Interviewer: What surface of the target does this nanobody cover?

Designer: A mostly helical patch of a TetR-like C-terminal domain-containing protein from Staphylococcus saprophyticus, mixing hydrophobic and charged side chains. Every structure and outcome here is a computer prediction, not a measurement.

Interviewer: The target sequence is: MLNVEVFQQFFEALEPYSETIRLLLGHNGDSSFEMKIKNEIGKRFINLGELHHVSKVREDLVKEYLYVILIKTFQYWSANKDSIDVREVASTMRDIQLKGIRKTIGL

The starting nanobody, numbered sequentially rather than by an antibody scheme, is: QVQLVESGGGLVQAGGSLRLSCAASGSTSDILAMGWYRQAPGKQRELVAAIILDTVPHYADSVKGRFTLSRDNAKNTVYLQMNSLKPEDTAVYYCNVYVKGHYWGQGTQVTVSS

A model of the two together, with the target as the first chain:
Amino acid sequence: MLNVEVFQQFFEALEPYSETIRLLLGHNGDSSFEMKIKNEIGKRFINLGELHHVSKVREDLVKEYLYVILIKTFQYWSANKDSIDVREVASTMRDIQLKGIRKTIGL
Amino acid sequence: QVQLVESGGGLVQAGGSLRLSCAASGSTSDILAMGWYRQAPGKQRELVAAIILDTVPHYADSVKGRFTLSRDNAKNTVYLQMNSLKPEDTAVYYCNVYVKGHYWGQGTQVTVSS
Repeated sequence: MLNVEVFQQFFEALEPYSETIRLLLGHNGDSSFEMKIKNEIGKRFINLGELHHVSKVREDLVKEYLYVILIKTFQYWSANKDSIDVREVASTMRDIQLKGIRKTIGL
Repeated sequence: QVQLVESGGGLVQAGGSLRLSCAASGSTSDILAMGWYRQAPGKQRELVAAIILDTVPHYADSVKGRFTLSRDNAKNTVYLQMNSLKPEDTAVYYCNVYVKGHYWGQGTQVTVSS
């Protein structure tokens, strides 16, 4: 699936910088970095070539949602790389987005 | 597609300085990270310094305070100013950009004699 490769590539690109990202997003971080990474996530995961006419509020809510789930999932995976395969993370995130949480866990 | 042109390596005595440069061309609008890696003989390639999403530079612990990474956005060029060089800094230095994968320069040798 196209979404699996996008998730995996994004996580792999950020992995070498995981400690720096944690610091930049922390208490004494850089708010411009948060805005830039949020925009980059929106660009890569909302598919900038797609034509759709949603409200700005809905677009902003989707961007906030994607930012939170991707960054938190990235930080979790990065701290557990020895036990968690990045492809399993990517496929689970794709499945939740396409089928919802219940189907992804067999309900 | 991104093309990288590196320059600035060479031989220098310990305590000396070198400045590496790397110019990126092609599809540069989607660059997530740009910077430098190095590889010493018999060792794995390691990150030296990078700028992530045009924010502040990140540095490996071994080079903090001695190396300075900067970017000329008008020319899509990054520079690595290497001061107080040590023999342990001897390596091939590679320019790197990340877009949807890594693009690598051909590498430039830095040799620091004691």

In the binder, CDR1 Leu32 touches target Phe10, Ala13 and Arg44, CDR2 Leu53 touches Ile37 and Glu40, and CDR3 Tyr98 touches Ala13. Do leucine 32 to arginine, leucine 53 to methionine and tyrosine 98 to arginine improve affinity?

Designer: No, predicted affinity drops sharply, and the mutant has no reliable pose. Added positive charge near target Arg44 may be unwelcome.

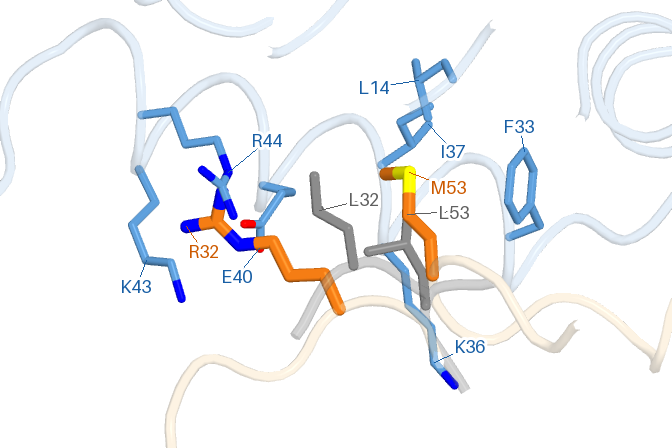
Leucine 32 to arginine and leucine 53 to methionine, overlaid on the earlier pose near target Ile37, Glu40 and Arg44, with old side chains gray, new ones orange and target residues blue. Each close-up shows one of several predicted models, with close polar atoms joined by dashes; the text goes by what most predictions agree on, which may be fewer bonds.

Interviewer: Binder Ala33 and Ala50 rest against target Tyr17, while Val99 has no steady contact. Would alanine 33 to leucine, alanine 50 to leucine and valine 99 to threonine leave binding unaffected?

Designer: Yes, essentially, in the prediction. Both leucines still meet Tyr17, and Thr99 gains a backbone hydrogen bond with target Arg44. The extra bulk seems merely tolerated.

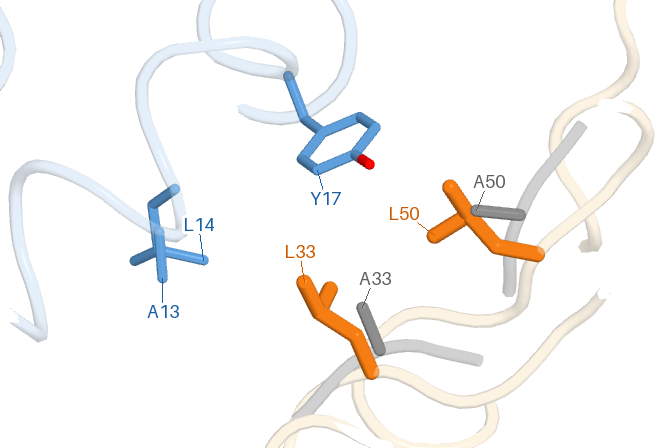
Alanine 33 to leucine and alanine 50 to leucine beside target Tyr17.

Interviewer: Back at the binder's contacts with Ile37, Glu40 and Ala13, are leucine 53 to isoleucine and tyrosine 98 to methionine worth keeping?

Designer: Not especially; predicted binding barely changes. Ile53 adds target Phe33 and Lys36, and Met98 adds Leu14 and Tyr17, so more contact needn't help.

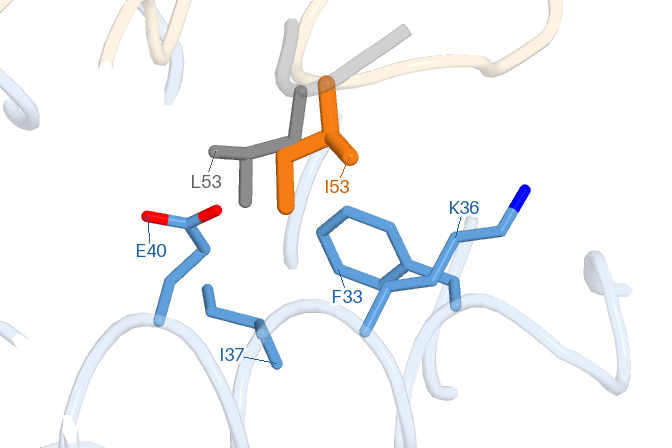
Leucine 53 to isoleucine with target Phe33, Lys36, Ile37 and Glu40.

Interviewer: Is binding impaired by alanine 33 to serine, against target Tyr17?

Designer: Not at all; it's predicted to be enhanced, making this the best design so far. Serine keeps the packing and hydrogen-bonds to Tyr17, probably helping by giving the tyrosine a polar partner with little added bulk.

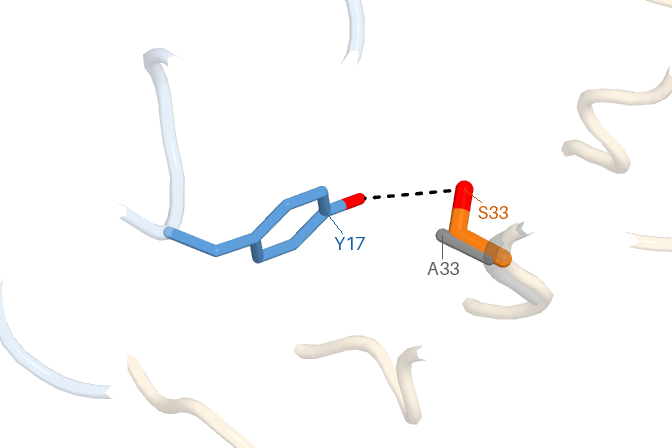
Alanine 33 to serine beside target Tyr17.

Interviewer: Now binder Ser33 and Ile52 touch target Tyr17, Ile52 also meets Phe33, and Leu53 spans Phe33, Lys36, Ile37 and Glu40. Do serine 33 to threonine, isoleucine 52 to arginine and leucine 53 to valine improve affinity?

Designer: No, modelled affinity falls steeply, with no dependable pose. Burying arginine among aromatic rings is one possible cause.

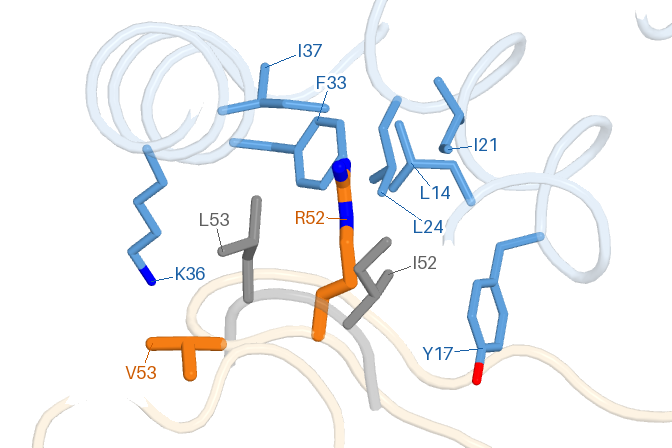
Isoleucine 52 to arginine and leucine 53 to valine, overlaid on the earlier pose near target Tyr17, Phe33 and Ile37.

Interviewer: CDR3 Lys100 only grazes target Gln9 and Arg44. Would lysine 100 to leucine leave binding unaffected?

Designer: No, binding is expected to drop, and the pose becomes uncertain. Such slight contacts don't explain that.

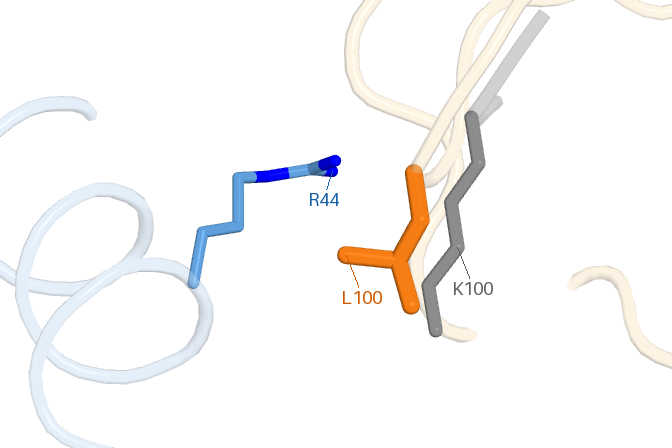
Lysine 100 to leucine near target Arg44.

Interviewer: CDR2 Thr55 leans on target Phe33. Is threonine 55 to serine worth keeping?

Designer: Not especially; computed binding hardly moves. Serine touches Phe33 and Leu24, so threonine's methyl seems dispensable.

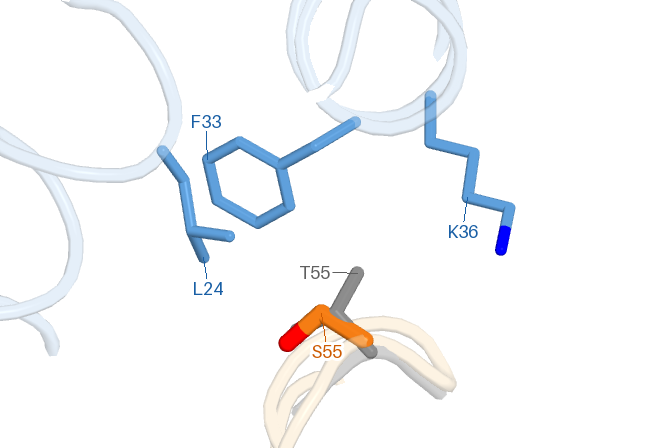
Threonine 55 to serine with target Leu24, Phe33 and Lys36.

Interviewer: Binder Ile52 meets target Tyr17 and Phe33, while Tyr98 covers Ala13 and hydrogen-bonds to Gln9's backbone. Is binding impaired by isoleucine 52 to valine with tyrosine 98 to lysine?

Designer: Yes, severely in the prediction, and no convincing pose emerges. Both substitutions may give up useful hydrophobic packing.

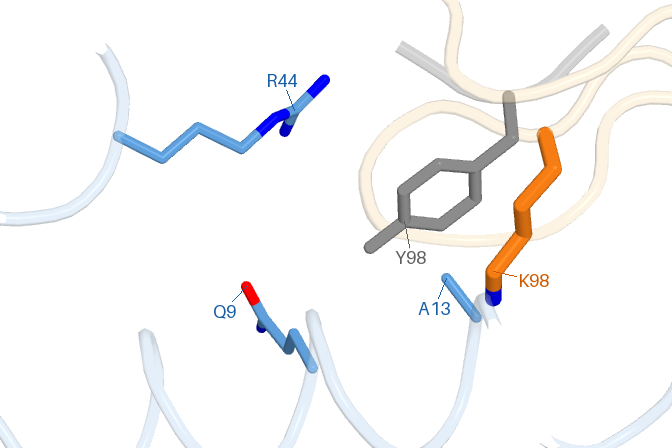
Tyrosine 98 to lysine near target Gln9, Ala13 and Arg44.

Interviewer: Binder Ser33 hydrogen-bonds to target Tyr17, and Tyr98 to Gln9. Do serine 33 to lysine and tyrosine 98 to tryptophan improve affinity?

Designer: No, predicted affinity drops greatly, without a trustworthy pose. Lysine may be too long and charged beside Tyr17, though tryptophan could also be responsible.

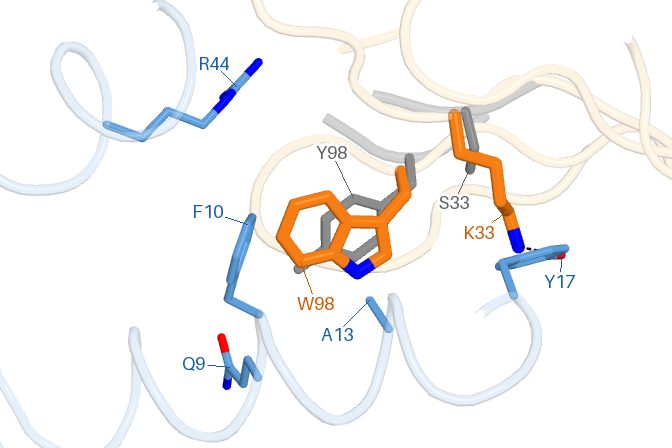
Serine 33 to lysine and tyrosine 98 to tryptophan near target Gln9, Ala13 and Tyr17.

Interviewer: CDR1 Asp30 has a salt bridge with target Lys43 and a backbone hydrogen bond with Arg44. Would aspartate 30 to tryptophan leave binding unaffected?

Designer: No, modelled binding drops. The backbone bond survives, but tryptophan only lies against Lys43, probably a poor trade for the charge pair. Binder Leu32 also loses target Leu14.

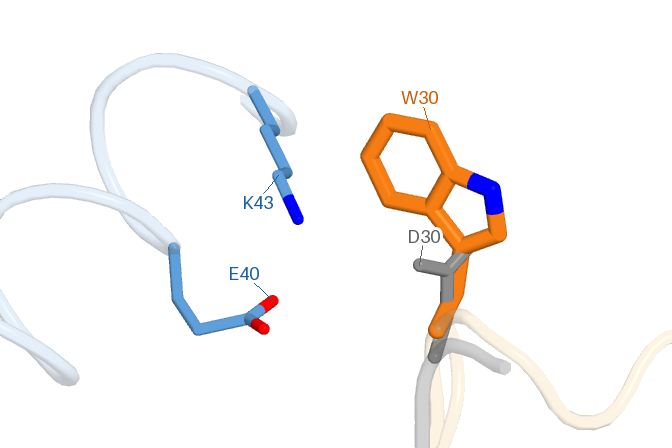
Aspartate 30 to tryptophan near target Glu40 and Lys43.

Interviewer: CDR2 Asp54 has a backbone hydrogen bond with target Lys36, Tyr98 meets Gln9 and Ala13, and Lys100 skims Gln9 and Arg44. Are aspartate 54 to glycine, tyrosine 98 to asparagine and lysine 100 to serine worth keeping?

Designer: No, predicted binding declines, and the pose is unresolved. Glycine may loosen the loop, and asparagine offers less packing surface.

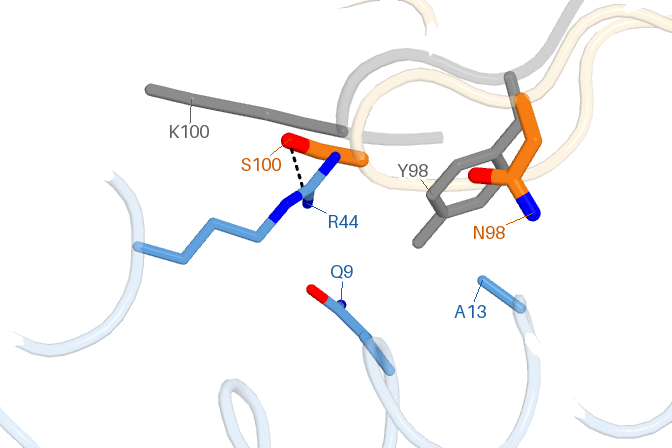
Tyrosine 98 to asparagine and lysine 100 to serine near target Gln9, Ala13 and Arg44.

Interviewer: Binder Leu53 lies along the target's Phe33 to Glu40 stretch, Val99 has a backbone hydrogen bond with Arg44, and Lys100 brushes it. Is binding impaired by leucine 53 to valine, valine 99 to tryptophan and lysine 100 to tyrosine?

Designer: Yes, heavily in the prediction, with no settled pose. Valine may reach too little, or the two rings may crowd CDR3.

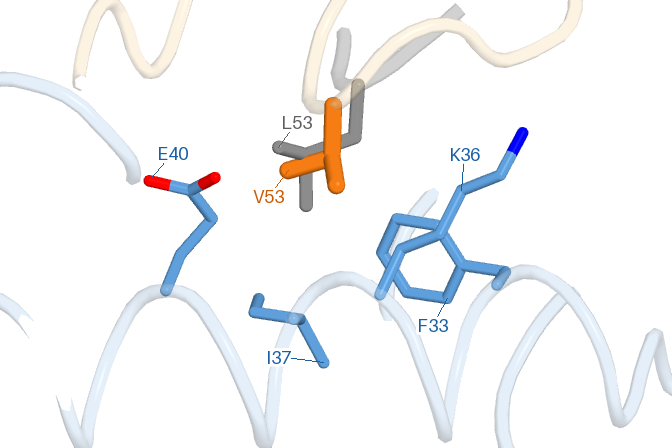
Leucine 53 to valine with target Phe33, Lys36, Ile37 and Glu40.

Interviewer: Binder Ser33 bonds to target Tyr17, and Thr55 touches Phe33. Do serine 33 to aspartate and threonine 55 to isoleucine improve affinity?

Designer: No, expected affinity plunges, and the mutant's placement is unclear. Burying a charge against Tyr17 could be costly, but neither substitution is isolated.

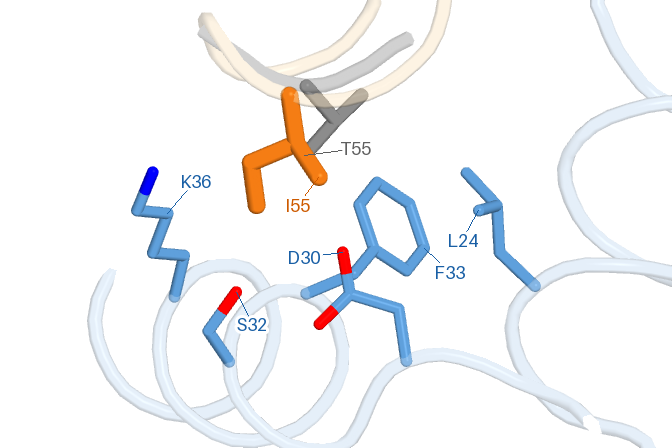
Threonine 55 to isoleucine, overlaid on the earlier pose near target Leu24, Phe33 and Lys36.

Interviewer: Beside Thr55 and its contact with target Phe33, binder Val56 hardly reaches Leu24. Would threonine 55 to valine and valine 56 to leucine leave binding unaffected?

Designer: No, predicted binding rises, and this becomes the best design so far. The pose shifts: Val55 meets target Phe33, Lys36 and Ile37, while Leu56 reaches Leu24, Leu25, Phe33 and Ile37. Covering this greasy patch probably outweighs losing the Lys43 salt bridge.

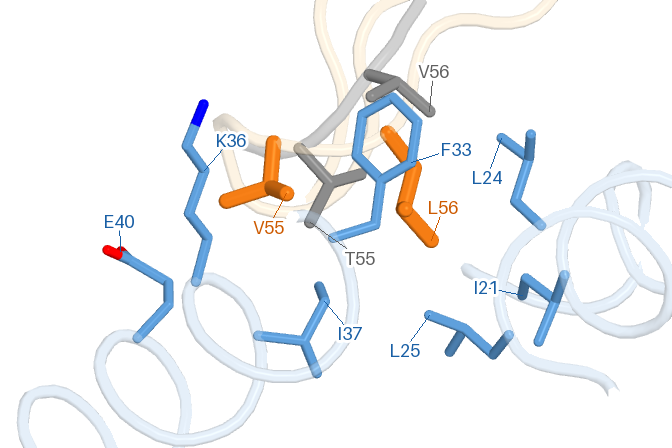
Threonine 55 to valine and valine 56 to leucine near target Leu24, Leu25, Phe33 and Ile37, with the old binder overlaid on the new pose.

Interviewer: With Leu56 in that patch, binder Leu32 touches target Phe10 and Ala13, and Tyr98 touches Ala13. Are leucine 32 to alanine, leucine 56 to isoleucine and tyrosine 98 to aspartate worth keeping?

Designer: No, computed binding declines sharply. Ala32 and Asp98 scarcely reach Ala13, and Ile56 misses Leu25. Thinner hydrophobic packing is the likely cause.

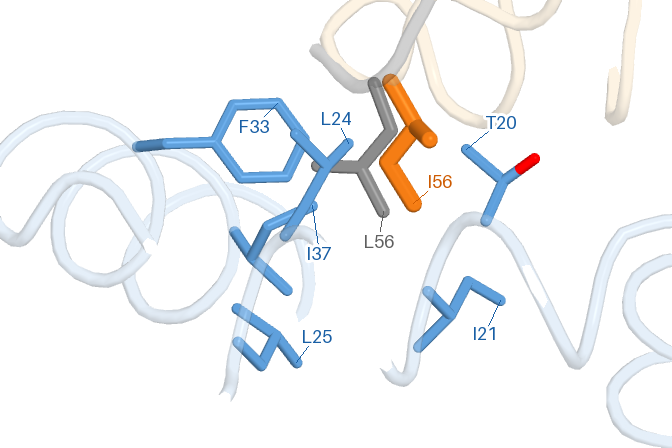
Leucine 56 to isoleucine among target Leu24, Leu25, Phe33 and Ile37.

Interviewer: Binder Asp30 now only brushes target Arg44. Is binding impaired by aspartate 30 to glutamate?

Designer: No, it's predicted to be preserved. Glutamate keeps the charge and makes equally faint contact.

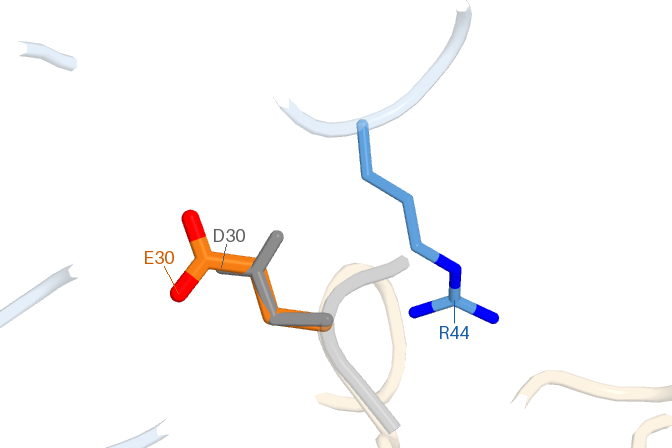
Aspartate 30 to glutamate near target Arg44.

Interviewer: Binder Val55 meets target Phe33, Lys36 and Ile37, CDR2 His58 touches Tyr17 and hydrogen-bonds to Thr20, and CDR3 His102 has no steady partner. Do valine 55 to threonine, histidine 58 to leucine and histidine 102 to arginine improve affinity?

Designer: Yes, predicted affinity improves, and all three are kept. Thr55 hydrogen-bonds to target Glu40, and Leu58 covers Tyr17, Thr20 and Phe33. Arg102 rests on Pro16 and hydrogen-bonds to the backbone of Glu12 and Ala13, while binder Asp30 forms a salt bridge with Arg44. Hydrophobic packing ringed by polar bonds plausibly helps, though no single substitution can take the credit.

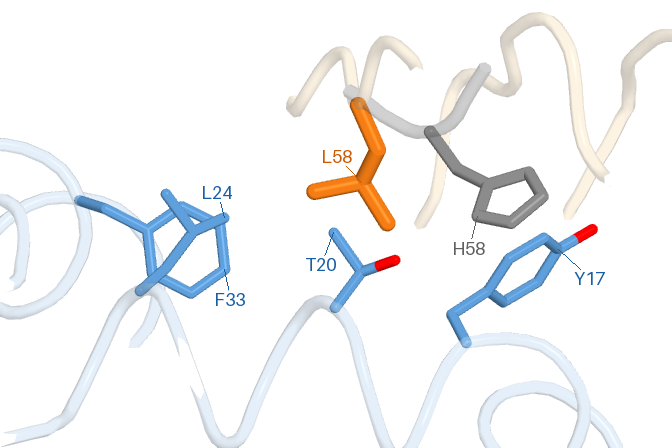
Histidine 58 to leucine with target Tyr17, Thr20, Leu24 and Phe33.

Interviewer: Which design is best overall?

Designer: That mutant, with a confidently modelled interface and far better predicted binding than the start. It carries Ser33, Leu56, Leu58 and Arg102, with position 55 back at threonine: QVQLVESGGGLVQAGGSLRLSCAASGSTSDILSMGWYRQAPGKQRELVAAIILDTLPLYADSVKGRFTLSRDNAKNTVYLQMNSLKPEDTAVYYCNVYVKGRYWGQGTQVTVSS

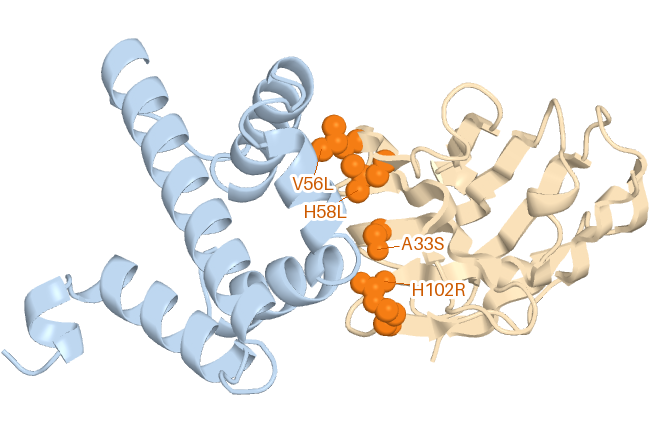
The final complex, with the target pale blue, the binder pale orange and side chains that differ from the start as orange spheres.

Interviewer: What does this target want from a binder?

Designer: The predictions favor enclosing target Tyr17 with binder Ser33, Tyr37, Leu47, Ala50, Ile52 and Leu58. Serine's is the only gain traced to one substitution, although its hydrogen bond isn't evident in the final model. They also favor leucine at 56 against target Phe33 and Ile37, leucine at 53 near Phe10, and sizeable uncharged side chains at 32 and 98 over Ala13. Around that core go polar partners: Asp30 and Asp54 for target Arg44, Thr55 for Glu40, and Arg102 for the backbone at Glu12 and Ala13.

They disfavor tryptophan at 30 and leucine at 100. Charges at binder positions 32, 33, 52 and 98 also look best avoided, though that evidence comes only from combined substitutions.